# Mutating a nanobody against the BetR N-terminal domain

The site on this target, a transcription regulator BetR N-terminal domain-containing protein from Nocardioidaceae, poses a mixed chemical problem. Nonpolar helical surface lies beside exposed backbone, acidic side chains and arginines, so a binder must cover hydrophobic groups while accommodating both signs of charge. All structures and effects on binding described here come from computational prediction, not measurement.

Target sequence: MLVGMNTFHAAAEAVAGEVRAEMARQRKTQAELATILGTTTATAGRRLDGSVPFDVVELCMVAGWLGTSPDRFTATLPTVAAS

Starting nanobody: QVQLVESGGGLVQPGGSLRLSCAASGFTISDYNMSWVRQAPGEGFEWVSSILKDGIIFDGDSAKGRFTTSRDDAKNTLYLQMSNLQPEDTGVYYCATLRRDEEDSGSSSWGQGTQVTVSS

Structure prediction before any mutation:
């Protein structure tokens, strides 16, 4: 009985949740995120709701924009097996 | 075919300067947001700076006051002028274009990186 078969979706949703929390603390908007990503508000929204994961470059840019590191957003993720 | 090739890295003493270049092909860099990121040995990636397609520059904390990002549209090339380099600036520097489509059908592109080593 392993609920973790959706681990990739859970990881994307967890990262998105941490980004949303930090944006809320700093009062950053979805429109501002769209600007730094060079995309539409709808596309930024799909990152923020976790339906499309941030890629590594996007996450680095977002973390820097928010004054922190990508590690802050991934700290609660399960350890990825090296196998 | 999108390609990004970083160059200009090397060994430098603390306080020194380097200029990194990123030659782009397969797309026009002024149409997209472009970024510098770096990775120190054994650590995660750190955003250094970005230049937005409208020319606005955002610098990360590590870059403010020391690094200058620019692009030469005629050469389709992104630059990072680094000054007052310190050992903590050591790492592989990558240039990247952020995800370029609104349909989420692709990903950000980045190059192979260029090594910067700051050591006395």
């Amino acid at each position: 009985m392993l609920v973790g078969m959706n681990t990739f979706h859970a990881a994307a949703e967890a990262v998105a949740g941490e980004v949303r929390a930090e944006m809320a603390r700093q009062r950053k908007t979805q429109a501002e995120l769209a600007t730094i990503l060079g995309t539409t508000t709808a596309t930024a929204g799909r990152r923020l709701d976790g339906s499309v994961p941030f890629d590594v470059v996007e996450l680095c840019m977002v973390a820097g924009w928010l004054g922190t590191s990508p590690d802050r957003f991934t700290a609660t993720l399960p350890t990825v097996a090296a196998s | 075919q999108v390609q990004l090739v970083e160059s200009g890295g090397g060994l430098v003493q603390p306080g020194g300067s380097l200029r990194l270049s990123c030659a782009a092909s397969g797309f026009t860099i002024s149409d997209y947001n472009m970024s510098w990121v770096r990775q120190a040995p054994g650590e995660g990636f750190e955003w250094v700076s970005s230049i937005l397609k409208d020319g606005i520059i955002f610098d990360g904390d590590s870059a403010k006051g020391r690094f200058t990002t620019s692009r030469d549209d005629a050469k389709n090339t992104l630059y990072l002028q680094m000054s007052n380099l310190q050992p903590e600036d050591t790492g592989v520097y990558y240039c990247a274009t952020l995800r370029r489509d609104e349909e989420d059908s692709g990903s950000s592109s980045w190059g192979q990186g260029t090594q910067v080593t700051v050591s006395s």

Residues are numbered sequentially along each chain, without an antibody numbering scheme. Initially, the binder's framework residues Phe45, Trp47 and Trp110 cover target Val56, Val57, Cys60, Met61 and Gly64. Its third complementarity-determining loop (CDR3) reaches target Arg46, Arg47, Asp55 and Glu58, while CDR1 and CDR2 lie near target Ile36. All mutations are in the binder, and each variant is compared with the working design, the best found up to that point.

## Alanine 96 to leucine and arginine 99 to asparagine

This CDR3 variant ranks worse than the starting design and has no reliably predicted pose. Ala96 originally rests against target Val57, and Arg99 forms salt bridges with target Asp55 and Glu58. Crowding at the first position or lost charge at the second could be responsible.

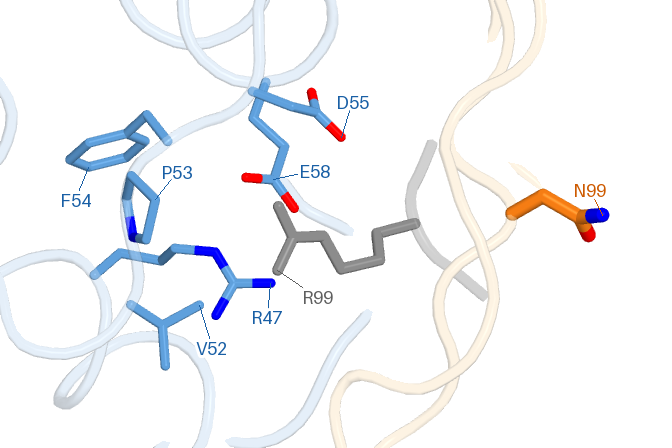
Arginine 99 to asparagine near target Arg47, Asp55 and Glu58, with the old side chain gray, the new one orange and target residues blue. Only one of the repeated predictions is pictured each time, with dashes for its possible hydrogen bonds; the text goes by what most predictions agree on, which may be fewer bonds.

## Leucine 98 to aspartate, arginine 99 to glutamate, aspartate 101 to methionine and glutamate 102 to histidine

The calculation strongly disfavors these CDR3 mutations and cannot place the binder with confidence. Aspartate replaces a leucine that touches target Leu37, Val57 and Met61, while glutamate reverses the charge facing target Asp55 and Glu58. Burial and repulsion of charge are plausible costs, though neither is isolated.

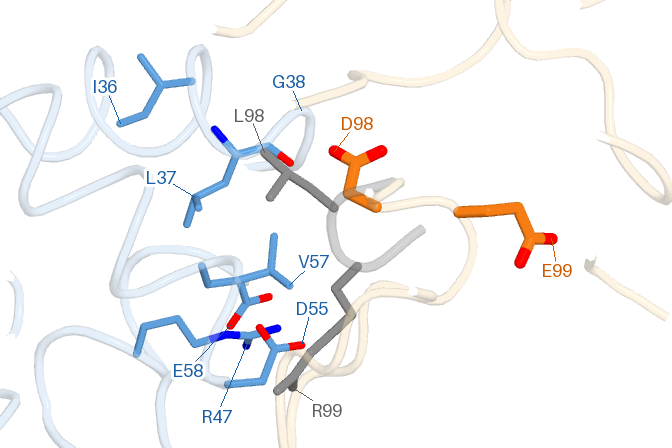
Arginine 99 to glutamate and leucine 98 to aspartate, laid onto the earlier pose near target Leu37, Asp55, Val57 and Glu58.

## Asparagine 33 to alanine and arginine 99 to glycine

This pair is predicted to weaken binding, and the pose is uncertain. Alanine cannot make the hydrogen bonds from Asn33, in CDR1, to the backbone of target Thr35 and Ile36. Glycine removes the Arg99 salt bridges and may also loosen CDR3.

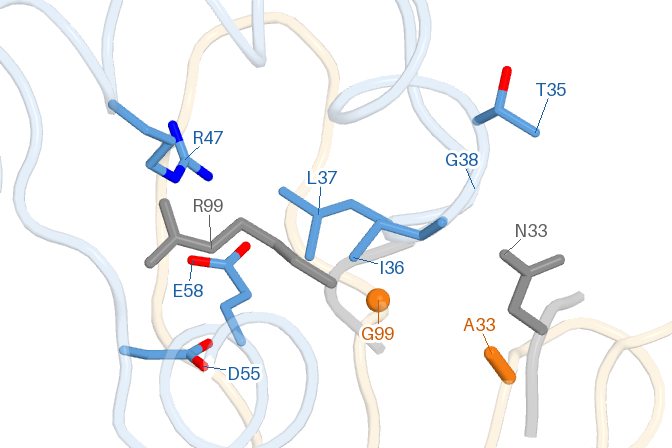
Arginine 99 to glycine and asparagine 33 to alanine, with target Thr35, Ile36, Asp55 and Glu58.

## Asparagine 33 to histidine and glutamate 102 to valine

The variant ranks worse. His33 keeps a hydrogen bond to the target Ile36 backbone and adds packing around Leu37 and Met61. Val102, however, loses the backbone hydrogen bonds that Glu102 makes to target Thr43 and Arg46, and binder Arg99 loses its bridge to target Asp55. These losses may outweigh the added packing.

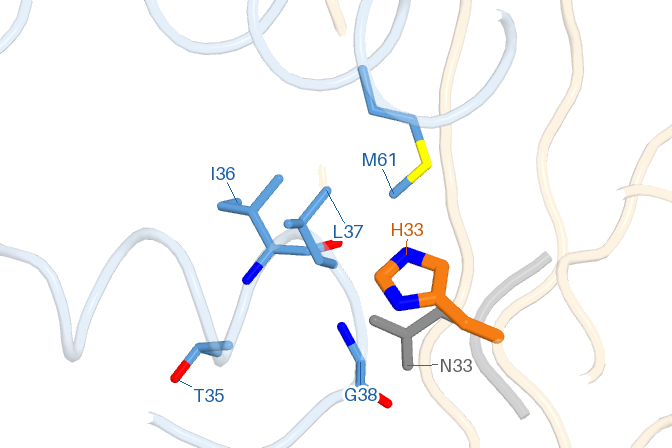
Asparagine 33 to histidine beside target Ile36, Leu37, Gly38 and Met61.

## Asparagine 33 to tryptophan and serine 108 to aspartate

Predicted binding is much weaker, and no dependable pose emerges. Tryptophan may be too bulky for the space beside target Ile36. In CDR3, Ser108 hydrogen-bonds to target Asp55, so an aspartate there would probably be repelled.

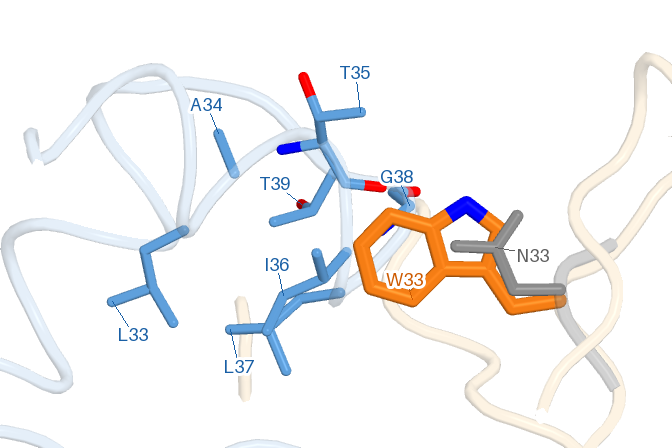
Asparagine 33 to tryptophan, laid onto the earlier pose beside target Thr35 to Gly38.

## Serine 108 to leucine

This single mutation ranks far worse and leaves the binder's placement unresolved. Ser108 engages target Asp55 through both backbone and side chain while touching Val57. Leucine removes the hydroxyl and adds nonpolar bulk beside a carboxylate, suggesting that the position needs a small hydrogen-bond donor.

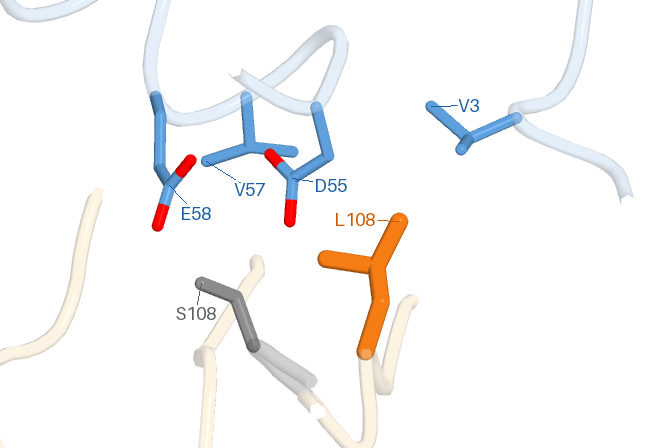
Serine 108 to leucine near target Asp55, Val57 and Glu58.

## Alanine 96 to valine and leucine 98 to valine

The calculation favors this pair, which becomes the working design. Val96 retains the contact with target Val57, and Val98 lies against target Asp55, Val57 and Glu58, leaving Leu37 and Met61. Binder Arg99 gives up its salt bridges while neighboring Arg100 takes over at target Glu58. The gain may come from this reseating of CDR3.

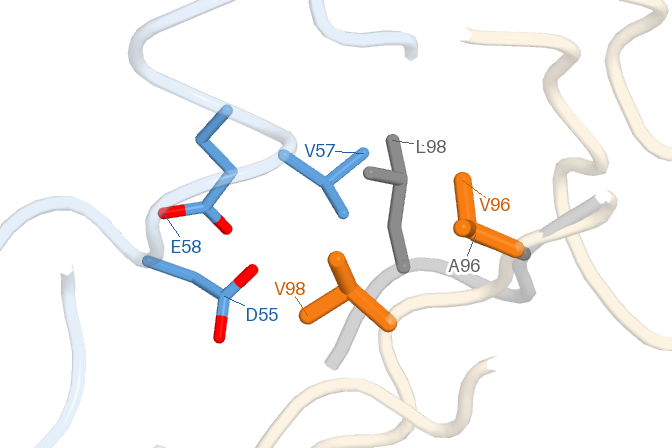
Leucine 98 to valine and alanine 96 to valine at target Asp55, Val57 and Glu58, with the old binder laid onto the new pose.

## Asparagine 33 to aspartate

The variant ranks far worse, with no trustworthy pose. In the working design, Asn33 hydrogen-bonds to the backbone of target Leu37 and Gly38. Aspartate is nearly the same size, so the likely problem is a negative charge close to backbone carbonyl oxygens.

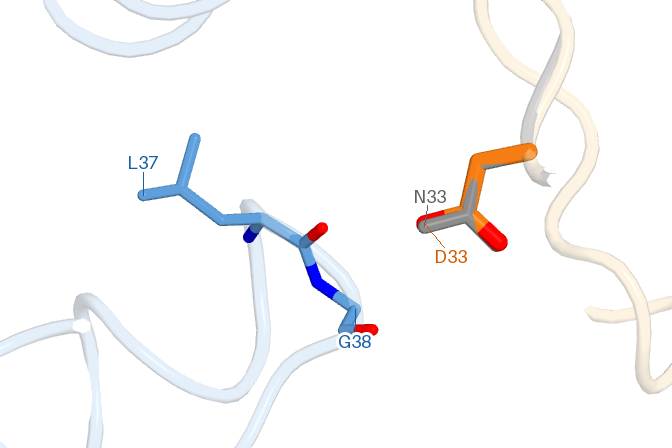
Asparagine 33 to aspartate, laid onto the earlier pose beside target Leu37 and Gly38.

## Leucine 52 to tyrosine

This CDR2 mutation is predicted to strengthen binding and is carried forward. Leucine touches only target Gly38, whereas tyrosine also reaches Ile36 and Met61 and hydrogen-bonds to the Ile36 backbone. A ring tipped with a hydroxyl appears to suit this mix of nonpolar surface and exposed backbone.

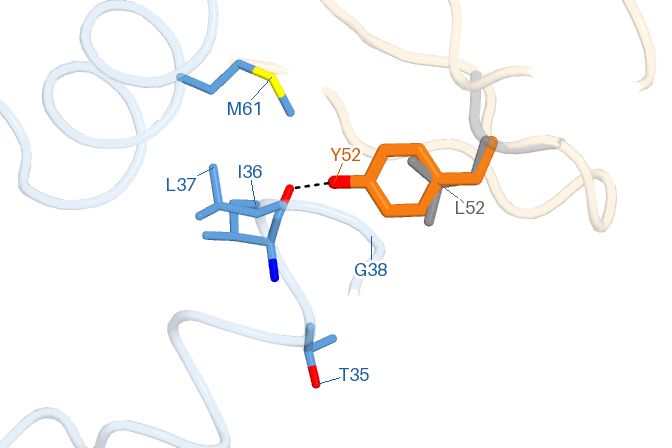
Leucine 52 to tyrosine among target Ile36, Gly38 and Met61.

## Tyrosine 52 to phenylalanine

Phenylalanine ranks worse. Its ring still covers target Ile36, Gly38 and Met61 and also touches Leu37, but the hydrogen bond is gone. Since the residues differ only by a hydroxyl, that bond probably contributes to tyrosine's advantage.

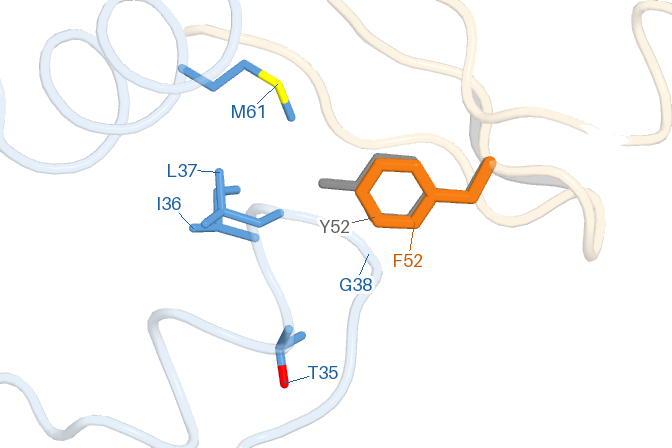
Tyrosine 52 to phenylalanine among target Ile36, Leu37, Gly38 and Met61.

## Serine 35 to asparagine, tyrosine 52 to leucine, phenylalanine 58 to leucine and aspartate 104 to glutamate

The combination is strongly disfavored, and the pose shifts. Binder Asn35 gains contact with target Val57, but Leu52 forfeits the tyrosine's hydrogen bond and Leu58 only grazes target Thr35 and Ile36. In CDR3, Glu104 loses the salt bridges to target Arg46 and Arg47 despite keeping its charge, hinting that side-chain length matters.

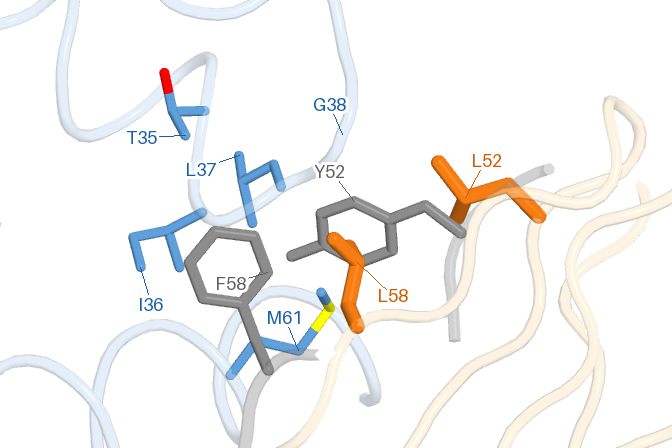
Tyrosine 52 to leucine and phenylalanine 58 to leucine near target Thr35, Ile36, Gly38 and Met61.

## Serine 108 to arginine

Arginine is predicted to weaken binding greatly. It forms salt bridges with target Asp55 and Glu58, but the serine's hydrogen bonds disappear, as does the contact between binder Val96 and target Val57. As with leucine, the larger side chain seems to disturb a close fit, and complementary charge does not compensate.

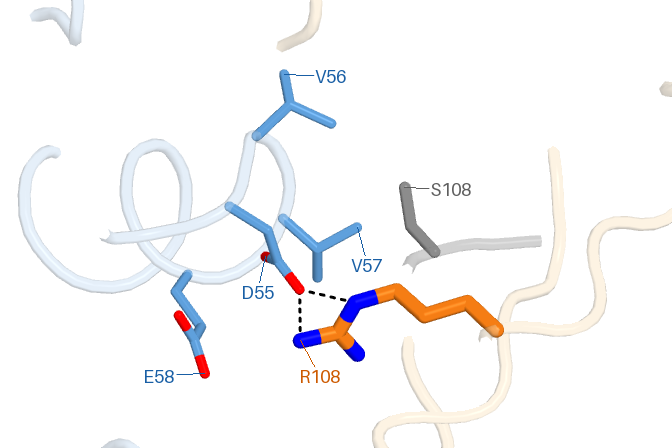
Serine 108 to arginine near target Asp55, Val57 and Glu58.

## Serine 35 to asparagine, serine 50 to threonine, aspartate 104 to valine and serine 107 to valine

This variant ranks far worse. Binder Asn35 and Thr50 gain packing against target Val57 and Met61, respectively, while Val107 makes no consistent contact. Val104 cannot form the salt bridges to target Arg46 and Arg47, a likely cost, although the four effects cannot be separated.

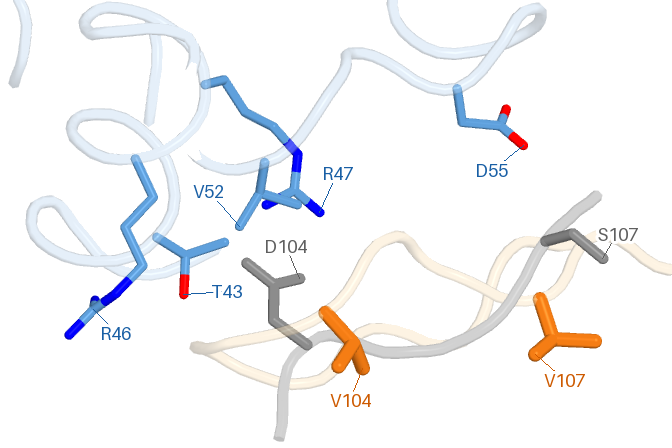
Aspartate 104 to valine and serine 107 to valine near target Arg46, Arg47, Val52 and Asp55.

## Asparagine 33 to serine and serine 107 to threonine

The calculation disfavors this pair. Ser33 merely brushes target Gly38, giving up the hydrogen bonds to the target backbone with no packing in return, which may explain the result. Thr107, like the serine before it, has only marginal contact with target Asp55.

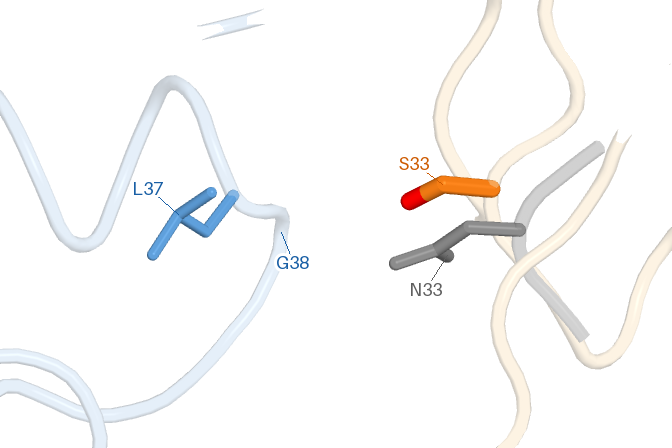
Asparagine 33 to serine beside target Leu37 and Gly38.

## Tyrosine 52 to proline, phenylalanine 58 to valine, valine 98 to alanine and arginine 100 to glutamine

Predicted binding weakens sharply, and the binder shifts. Pro52 and Gln100 have no sustained target contact, while Val58 and Ala98 scarcely reach target Ile36 and Val57, respectively. The bridge from Arg100 to target Glu58 and the bonds from Ser108 to target Asp55 both vanish, so the damage is probably shared.

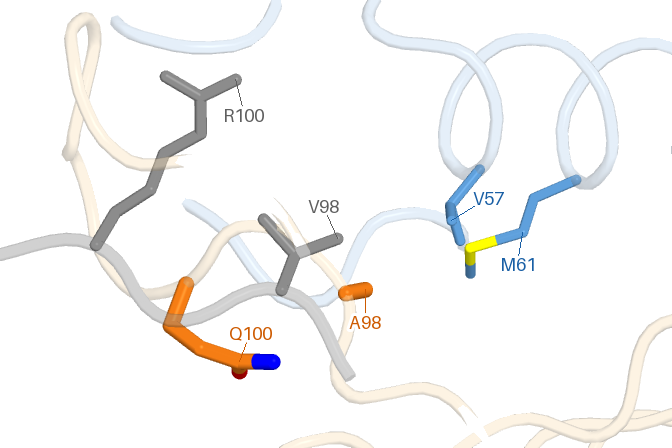
Arginine 100 to glutamine and valine 98 to alanine near target Val57 and Met61, with the old binder laid onto the new pose.

## Arginine 100 to lysine and aspartate 104 to leucine

These mutations rank far worse. Lysine keeps the positive charge but reproduces neither the salt bridge to target Glu58 nor the hydrogen bond to the Pro53 backbone. Leu104 gives up the bridges to target Arg46 and Arg47. Losing either charge pairing could account for the decline.

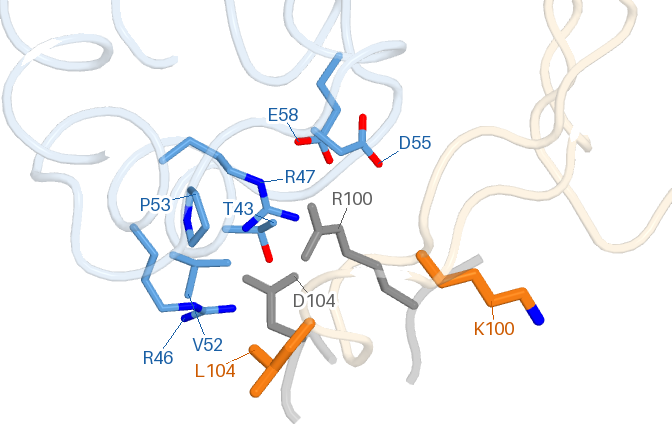
Arginine 100 to lysine and aspartate 104 to leucine near target Arg46, Arg47, Pro53 and Glu58.

## Asparagine 33 to isoleucine and serine 105 to histidine

The variant ranks better and becomes the working design. Ile33 trades hydrogen bonds for nonpolar contact with target Met61, and His105 reaches target Val52 and Pro53 where serine had no steady partner. Binder Arg100 moves its hydrogen bond from the target Pro53 backbone to that of Leu37, and Asp104 gains one to target Thr43. Position 33 therefore need not be polar, although either mutation could supply the gain.

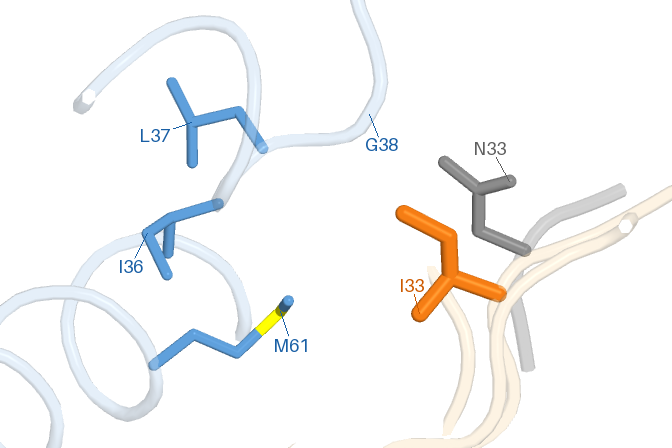
Asparagine 33 to isoleucine near target Ile36, Leu37, Gly38 and Met61.

## Arginine 100 to proline

Proline is strongly disfavored by the calculation. The salt bridge to target Glu58 and the hydrogen bond to the Leu37 backbone are lost with nothing in their place. These bonds appear worth arginine's proximity to the like-charged target Arg47, though proline may also distort CDR3.

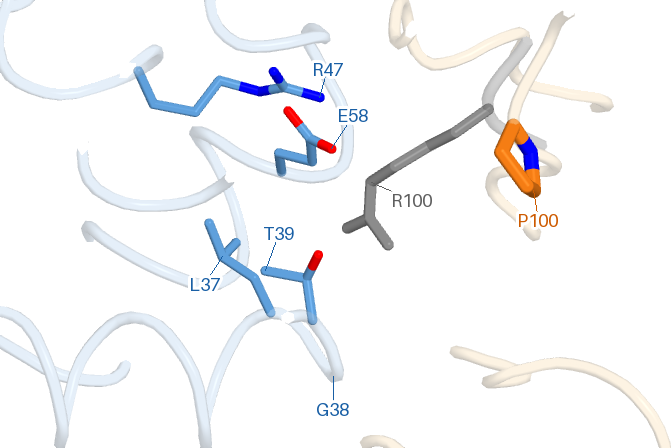
Arginine 100 to proline near target Leu37, Arg47 and Glu58.

## Isoleucine 56 to arginine, phenylalanine 58 to glutamine, valine 98 to leucine and glycine 106 to alanine

Together these mutations are predicted to strengthen binding, and all are kept. Leu98 extends its contact from target Asp55 to Glu58, and Ala106 settles against both. In CDR2, Arg56 and Gln58 touch the target only lightly, so the phenylalanine's packing is given up. A closer CDR3 fit may explain the gain, but no mutation is tested alone.

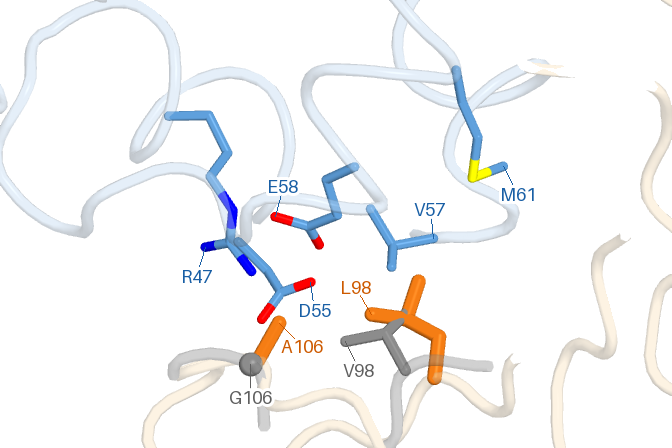
Valine 98 to leucine and glycine 106 to alanine near target Asp55, Val57 and Glu58.

## The resulting design and the target's preferences

This last variant is the best overall, ranking far better than the start with a confidently predicted interface. It carries Ile33, Tyr52, Arg56, Gln58, Val96, His105 and Ala106, with position 98 restored to leucine.

Final nanobody: QVQLVESGGGLVQPGGSLRLSCAASGFTISDYIMSWVRQAPGEGFEWVSSIYKDGRIQDGDSAKGRFTTSRDDAKNTLYLQMSNLQPEDTGVYYCVTLRRDEEDHASSSWGQGTQVTVSS

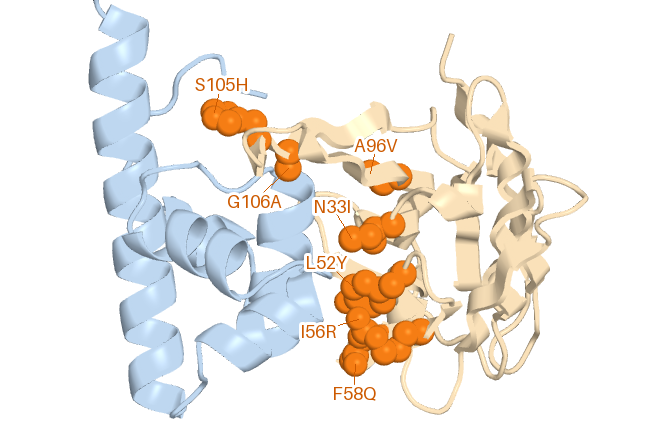
The whole final complex, with the target pale blue, the binder pale orange and side chains that differ from the start as orange spheres.

The predictions favor nonpolar cover for the target's helical patch, supplied by binder Val96 at target Val57 and by the unmutated Trp47 and Trp110 across target Val56, Val57, Cys60, Met61 and Gly64. Around target Ile36 and Gly38, they favor tyrosine at binder position 52, which offers both a ring and a hydroxyl, and accept isoleucine at 33.

At the charged surface, they favor arginine at binder position 100 for target Glu58 and the nearby backbone, and a small serine at 108 for target Asp55. Aspartate at 104, facing target Arg46, is present in every favored variant, although it is never mutated alone. Leu98, His105 and Ala106 add packing, with support only from combined mutations.

The calculations argue against negative charge at binder position 33, bulk at 108, removal of the hydroxyl at 52 and proline at 100. They also caution against treating glutamate as interchangeable with aspartate, or lysine with arginine, since neither reproduces the original salt bridges here.